The site on bacterial UDP-N-acetylglucosamine kinase poses a mixed chemical problem. A β-strand offers backbone groups for hydrogen bonding, aliphatic and aromatic side chains spread from it onto the neighbouring helix and loops, and charged residues lie at one end. A partner has to cover the greasy surface without leaving polar groups buried and unpaired.

Target sequence: MSPNVYIVAGPNGAGKTTFAREFLPNYVKCLEFANADLIAEGISPFSPEQAAIRAGRLMIEQIHLLANRSSDFGFETTLAGKSYVRLLADLKSKDYRIYLYFL

Starting design, a 73-residue minibinder: QRSRLSFPVILIERDESGRIVIDINDFSLRRGRLLRRHYELSIPPAELLRAVAALIEEIRKRRSLRRVVRRFQ

The predicted pose of the binder on its target:
């Protein structure tokens, strides 16, 4: 059975985290979730923008760890730039079903 | 907190022949009614990156996703 990845996409302020917190555990029964903003706040709670680059790198590492285990997981993104196109190709090479929810 | 005009849901999977199937559900809310426009695209794996990039571009520009389907058929 192919593993699933649930990607919540949209601009900042679109409600991605709120949607993901309700949708992933309750509707698709997925408890694994990668979120760079939450990582940044964990590293630097009073100035998360100072941790943004490091948090983004850590999120990508978490995604690769989850994908190497063929775990179902979700993450949120703006889909800015072209770097996420290669991430999608990597997930597809691991036979992931990719669900993309645009907010 | 405005209502969204369009919220596409896209599923990307591999079929039994090894081709990439992209299932596109373009949901929109107009005058209180939920509308669904459904497209399906079947492409070789080598075209995946180009197709996804084109879909993201059309979504950001709030254009019809049918344009991508036509381009890749």
């Amino acid at each position: 059975m192919s593993p699933n990845v649930y990607i919540v996409a949209g601009p900042n302020g679109a409600g991605k985290t709120t949607f993901a917190r309700e949708f992933l555990p309750n509707y698709v029964k997925c408890l694994e979730f990668a979120n760079a903003d939450l990582i940044a706040e964990g590293i630097s709670p009073f100035s998360p923008e100072q941790a943004a680059i490091r948090a983004g790198r850590l999120m990508i590492e978490q995604i690769h760890l989850l994908a190497n285990r063929s775990s179902d997981f979700g993450f949120e993104t703006t889909l800015a730039g072209k770097s996420y196109v290669r991430l999608l190709a990597d997930l597809k090479s691991k036979d992931y079903r990719i669900y993309l929810y645009f907010l | 907190q405005r209502s969204r005009l369009s919220f596409p849901v896209i599923l990307i999977e591999r079929d039994e022949s090894g081709r990439i199937v992209i299932d596109i559900n373009d949901f929109s809310l107009r005058r209180g009614r939920l509308l669904r426009r459904h497209y399906e695209l079947s492409i070789p794996p080598a075209e995946l990156l180009r197709a996804v990039a084109a879909l993201i571009e059309e979504i950001r520009k709030r254009r019809s996703l049918r344009r991508v389907v036509r381009r890749f058929q």

All structures and binding changes here are computed from modelled interfaces, and none is measured. At the start, the binder's first strand pairs with the target's through backbone hydrogen bonds, binder Pro8, Ile10 and Ile12 meeting target Phe102, Leu100 and Ile98 respectively. The binder's first helix lies alongside, over target residues from Leu79 to Lys92. Each substitution is made in the binder and compared with the working design, the best one so far.

Binding is evaluated for Ile59Leu, which is predicted to hurt it. In the starting design, Ile59 of the binder's helix rests against target Phe102; with leucine, the model cannot place the binder reliably. The side chains have the same volume and differ in where they branch, so shape may matter here, but there are no dependable new contacts to show how. Ile59 stays.

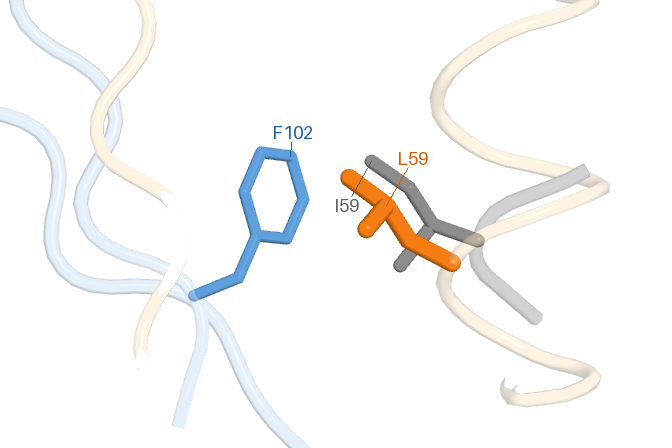
Ile59Leu beside target Phe102, with the old side chain in gray, the new one in orange and target residues in blue. Here and below, any dashes link polar atoms that lie close in one sampled model; the text counts only contacts that most of the models share.

Carrying Ile56Val, the binder is expected to bind worse than the working design. Ile56 sits about a helical turn before position 59 and contacts target Leu79. Valine keeps the β-branch but is a carbon shorter, and the variant has no well-defined bound arrangement. The helix plausibly needs isoleucine's full reach to fill this space, and the substitution is dropped.

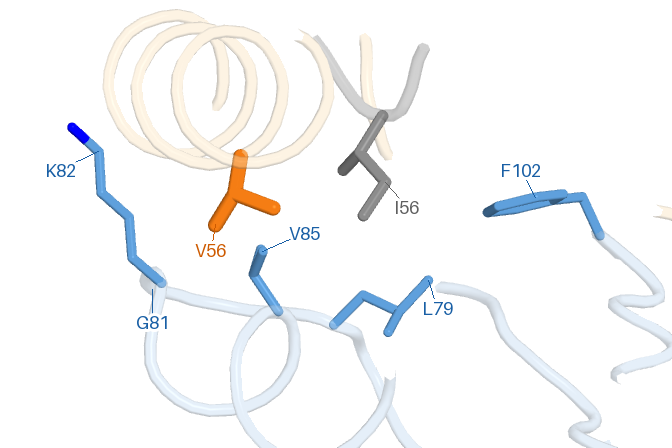
Ile56Val, overlaid on the earlier design's pose, with target Leu79, Val85 and Phe102.

Per the model, binding after Leu49Ala moves neither up nor down to any clear degree. Leu49, earlier in the same helix, lies against Val85 and Ala89 of the target helix, whereas alanine only grazes Val85. That hydrophobic contact apparently contributes little in this design. With nothing gained, leucine is retained.

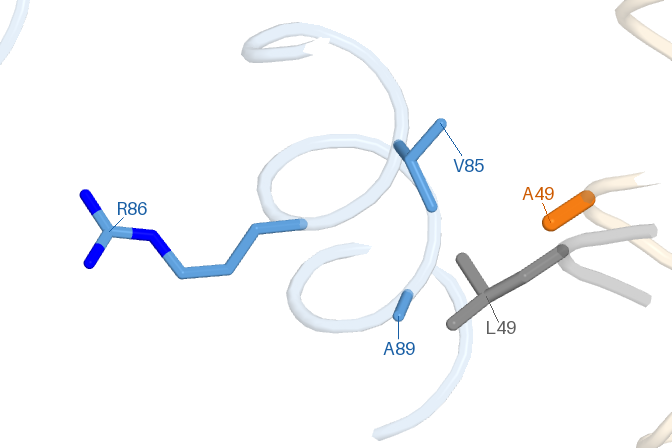
Leu49Ala with target Val85, Arg86 and Ala89.

Pro8Thr renders the binder far more potent at binding the target, by prediction. Proline in the pairing strand makes a backbone hydrogen bond with target Phe102 and also leans on that residue. Threonine keeps the bond and gives up the packing, while the binder's neighbouring Phe7 gains contact with target Phe19, Tyr101 and Leu103.

Proline lacks an amide hydrogen and restricts the backbone, whereas β-branched threonine is well suited to an extended chain. The likely benefit is a more regular strand that settles better along the target. Pro8Thr enters the working design.

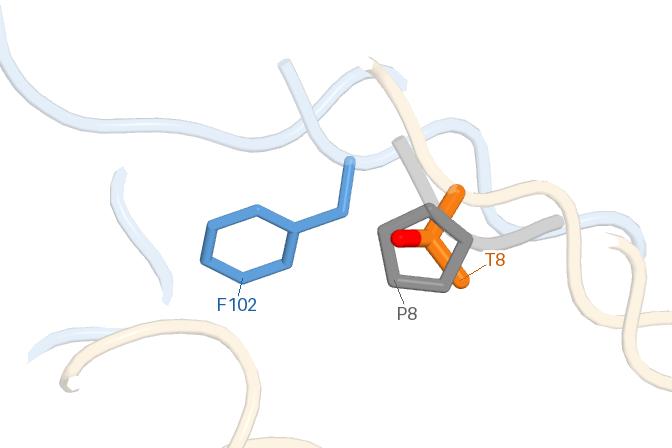
Pro8Thr beside target Phe102.

Introducing Leu11Val into the binder raises its computed affinity for the target. Leu11, in the middle of the pairing strand, contacts target Tyr99; valine keeps that contact and adds one with Arg97. Valine's strong preference for β-structure may steady the strand, and its compact shape may fit better between the tyrosine ring and the hydrocarbon stem of the arginine. The working design becomes Pro8Thr/Leu11Val.

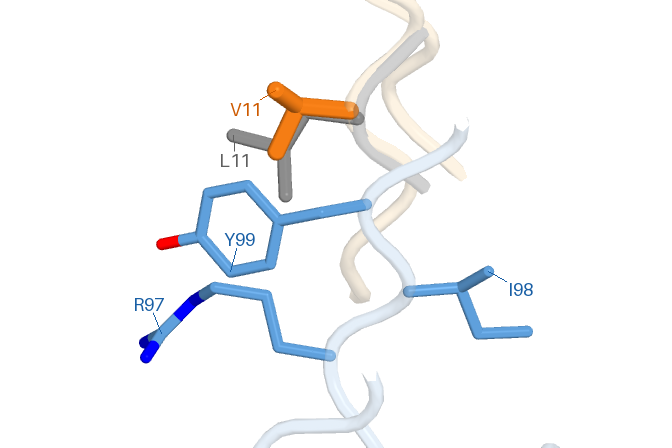
Leu11Val with target Arg97, Ile98 and Tyr99.

Binding is evaluated for Ile56Thr, and the model finds it badly hurt. In the current working design, helix residue Ile56 nestles against target Tyr84 and Phe102. The threonine variant yields no trustworthy complex. Threonine is shorter, as valine is, and would also put a hydroxyl into an aromatic patch, so both results suggest a need for a full-sized nonpolar side chain. Ile56 remains.

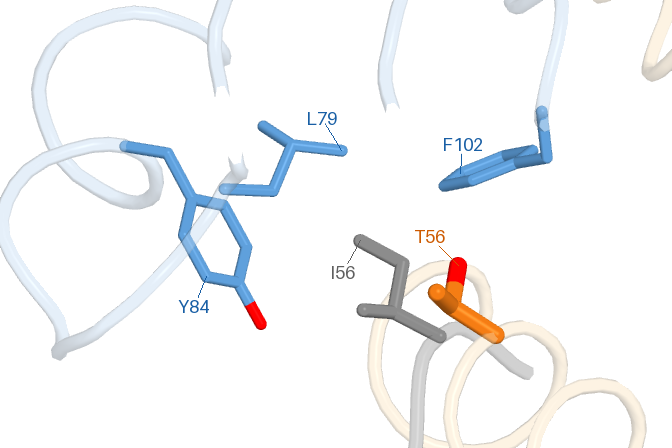
Ile56Thr, overlaid on the earlier design's pose, with target Leu79, Tyr84 and Phe102.

With Arg14Ile, the binder is predicted to bind much worse than the working design. Arg14, toward the end of the pairing strand, makes only glancing contact with target Lys92 and Asp95, and with isoleucine the binder's placement becomes uncertain. Such light contacts do not account for so large a loss. Attraction to Asp95 may matter more than they imply, or a short greasy side chain may be a poor match for this charged rim. Arginine is kept.

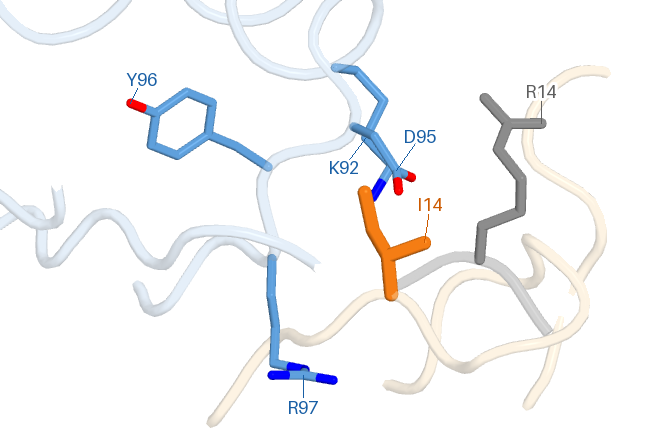
Arg14Ile, overlaid on the earlier design's pose, near target Lys92, Asp95, Tyr96 and Arg97.

Per the model, binding after Ile59Leu, now made on the Pro8Thr/Leu11Val background, moves upward. Leucine contacts target Phe102, as isoleucine does. The visible change is next door in the helix, where binder Arg60 moves its hydrogen bond from the backbone of target Leu79 to that of Thr78 and comes to lie against Ala80 and Phe102.

Leucine may seat the end of the helix better against this loop. Since the same substitution is unfavourable in the starting design, its value seems to depend on the strand substitutions already in place. The working design becomes Pro8Thr/Leu11Val/Ile59Leu.

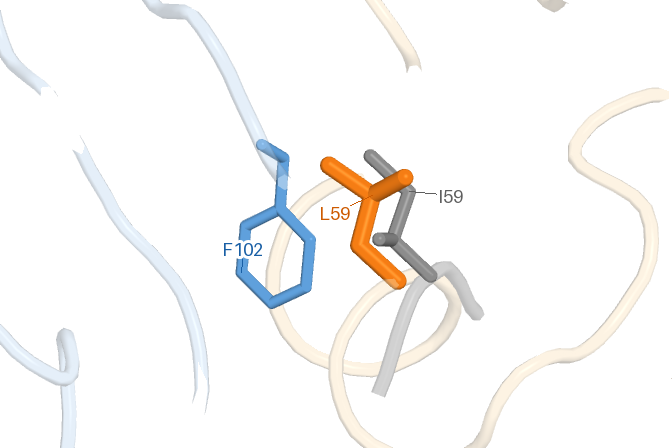
Ile59Leu beside target Phe102.

Ile12Gln leaves the binder far less potent in the binding prediction. Both residues pair through the backbone with target Ile98 and press against it, so the local contacts look unchanged. The losses appear on either side along the strand: binder Phe7 leaves target Phe19 and Tyr101, and binder Arg14 loses the salt bridge it makes with Asp95 in the working design. A flexible polar amide is probably a poor partner for Ile98 and may loosen the whole strand. Ile12 stays.

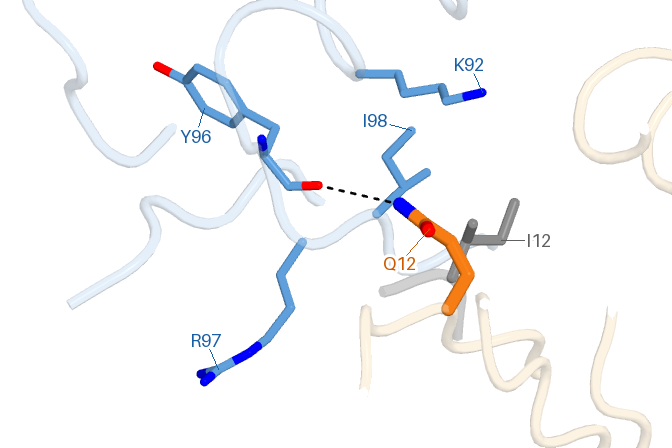
Ile12Gln with target Lys92, Tyr96, Arg97 and Ile98.

Introducing Phe7Leu keeps the modelled affinity about where it is. At the start of the pairing strand, Phe7 spans target Phe19, Tyr101 and Leu103, while leucine reaches only Tyr101. Binder Arg60 also loses its hydrogen bond to the Thr78 backbone. The ring's wider coverage therefore looks dispensable, which cautions against crediting it for the gain from Pro8Thr. The working design keeps phenylalanine.

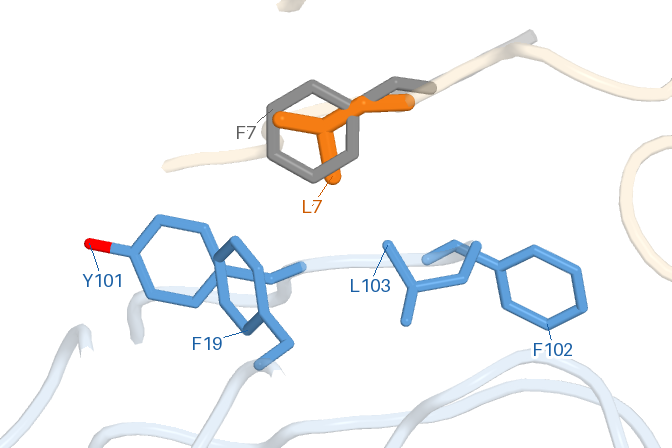
Phe7Leu with target Phe19, Tyr101, Phe102 and Leu103.

Evaluated for binding, Ile10Phe is predicted to do harm. Like isoleucine, phenylalanine at this central strand position hydrogen-bonds through its backbone to target Leu100 and lies against it. In the binder's helix, Ile56 gains contact with target Phe102 and Arg60 gains a bond to the Leu79 backbone. In the strand, however, Phe7 pulls away from target Phe19 and Tyr101, and Arg14 loses its salt bridge with Asp95. The larger ring seems to shift how the binder sits, and it is not adopted.

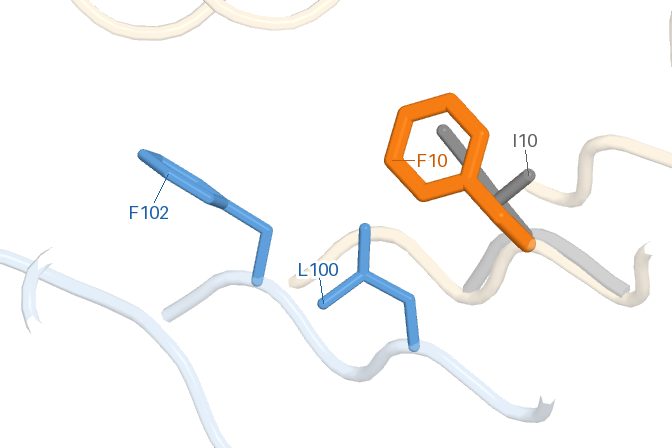
Ile10Phe with target Leu100 and Phe102.

Carrying Lys61His, the binder is expected to bind much like the working design. Neither side chain at this helix position touches the target consistently. The adjacent Arg60 loses its bond to the backbone of target Thr78 and its contact with Ala80 at no evident cost, so those interactions are unlikely to be the whole explanation for the gain from Ile59Leu. Lys61 stays.

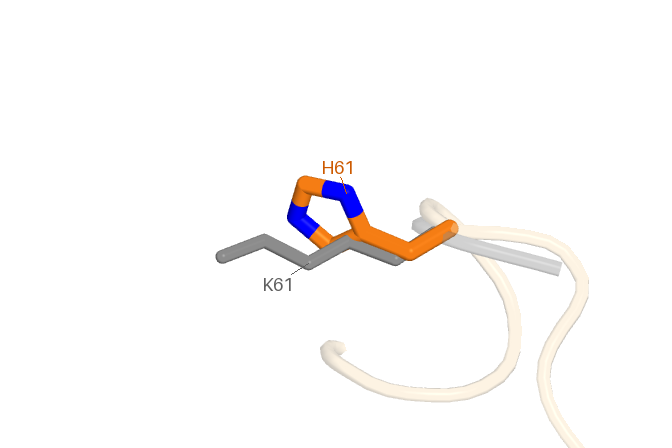
Lys61His, with no target residue close enough to be drawn.

In the model, binding after Glu13Arg moves downward relative to the working design. Glu13 of the pairing strand forms a salt bridge with target Arg97. Arginine still lies alongside Arg97, but an attractive pair has become a meeting of positive charges. That reversal is the most direct explanation, and glutamate is retained.

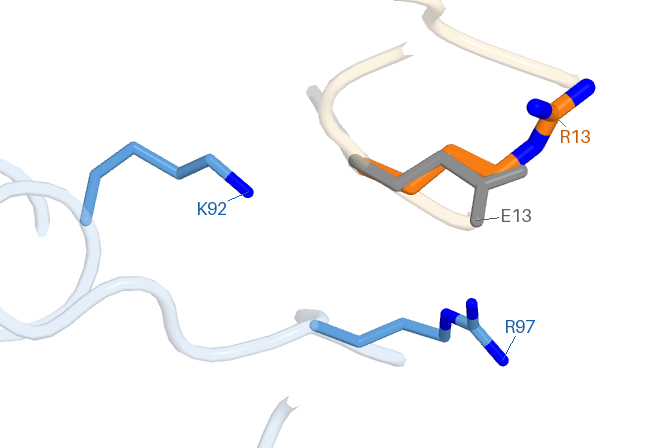
Glu13Arg with target Lys92 and Arg97.

Arg60Gln renders the binder neither more nor less potent, as far as the prediction can tell. From the helix, Arg60 hydrogen-bonds to the backbone of target Thr78 and contacts Ala80 and Phe102. Glutamine gives up Ala80, keeps Phe102, and bonds to the backbone at both Thr78 and Leu79. A neutral amide can serve backbone groups much as a guanidinium does, so the positive charge appears unnecessary. The working design is unchanged.

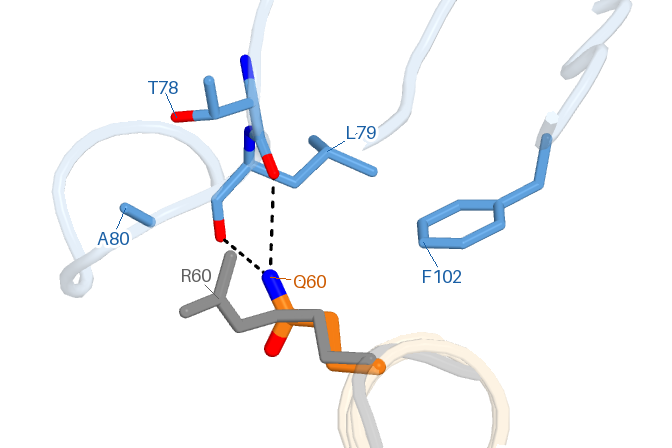
Arg60Gln with target Thr78, Leu79, Ala80 and Phe102.

Introducing Thr8Met lowers the binder's predicted affinity. The strand's backbone bond with target Phe102 survives. Binder Ile20 gains contact with target Lys92, and binder Val52 with Val85 and Leu88, while Arg60 loses its hold on Thr78, Ala80 and Phe102. Methionine restores none of the packing that proline makes with Phe102, and it lacks threonine's β-branch and hydroxyl. Removing proline is thus probably only part of threonine's advantage. Thr8 stays.

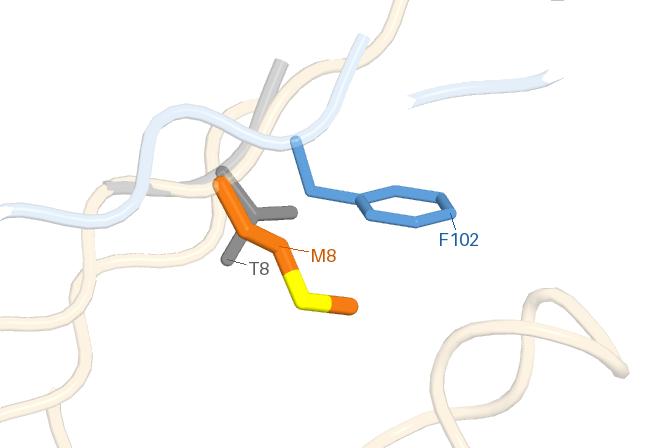
Thr8Met beside target Phe102.

Binding is evaluated for Ile10Tyr, which hurts it severely in the model. Ile10 supplies backbone pairing and hydrophobic contact with target Leu100, and with tyrosine no convincing bound structure emerges. Tyrosine brings the bulk of phenylalanine plus a hydroxyl that would be costly to bury, which may explain the larger loss. It is not carried forward.

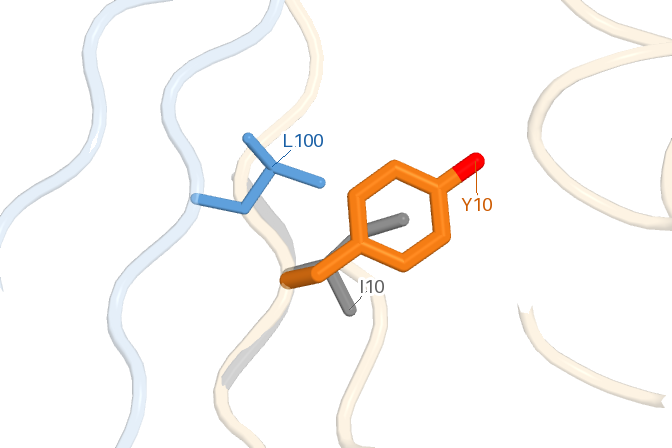
Ile10Tyr, overlaid on the earlier design's pose, beside target Leu100.

Carrying Ile10Trp, the binder is expected to bind far worse than the working design. An indole replaces the compact side chain against target Leu100, and the model again cannot settle on a complex. Phenylalanine, tyrosine and tryptophan all fall short here, suggesting that the middle of the paired strand has too little room for an aromatic ring. Isoleucine is kept.

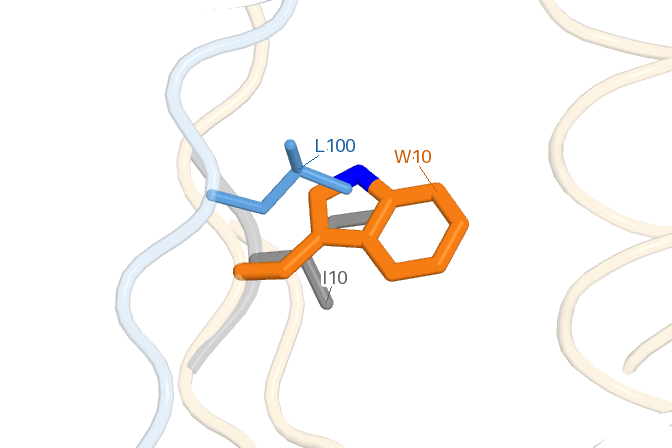
Ile10Trp, overlaid on the earlier design's pose, beside target Leu100.

The best design overall is Pro8Thr/Leu11Val/Ile59Leu. It is predicted to bind far better than the starting design, and its interface is modelled with confidence.

Final sequence: QRSRLSFTVIVIERDESGRIVIDINDFSLRRGRLLRRHYELSIPPAELLRAVAALIEELRKRRSLRRVVRRFQ

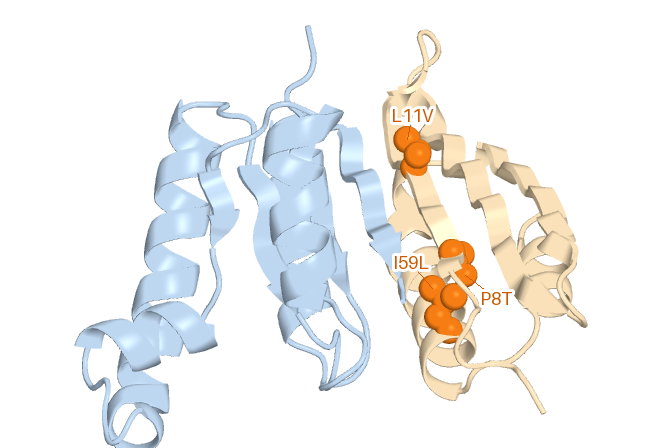
The whole final complex, with the target in pale blue, the binder in pale orange and the side chains that differ from the start as orange spheres.

The predictions favor a binder that lays a regular β-strand along target Ile98, Leu100 and Phe102. That strand does best with compact, β-branched side chains: threonine at binder position 8, isoleucine at 10 and 12, and valine at 11, facing target Arg97 and Tyr99. At the charged end, the favored residues are glutamate at 13, opposite target Arg97, and arginine at 14, near Asp95. The helix contributes through a full-sized nonpolar residue at 56, against target Leu79 and Tyr84, and through leucine at 59, against Phe102, though leucine is preferred only with the revised strand.

There appears to be more freedom at binder positions 7, 49, 60 and 61, where leucine, alanine, glutamine and histidine, respectively, are each tolerated on their own. The predictions argue against proline or methionine at 8, aromatic rings at 10, a polar amide at 12, positive charge at 13, isoleucine in place of arginine at 14, and a shorter or more polar side chain at 56.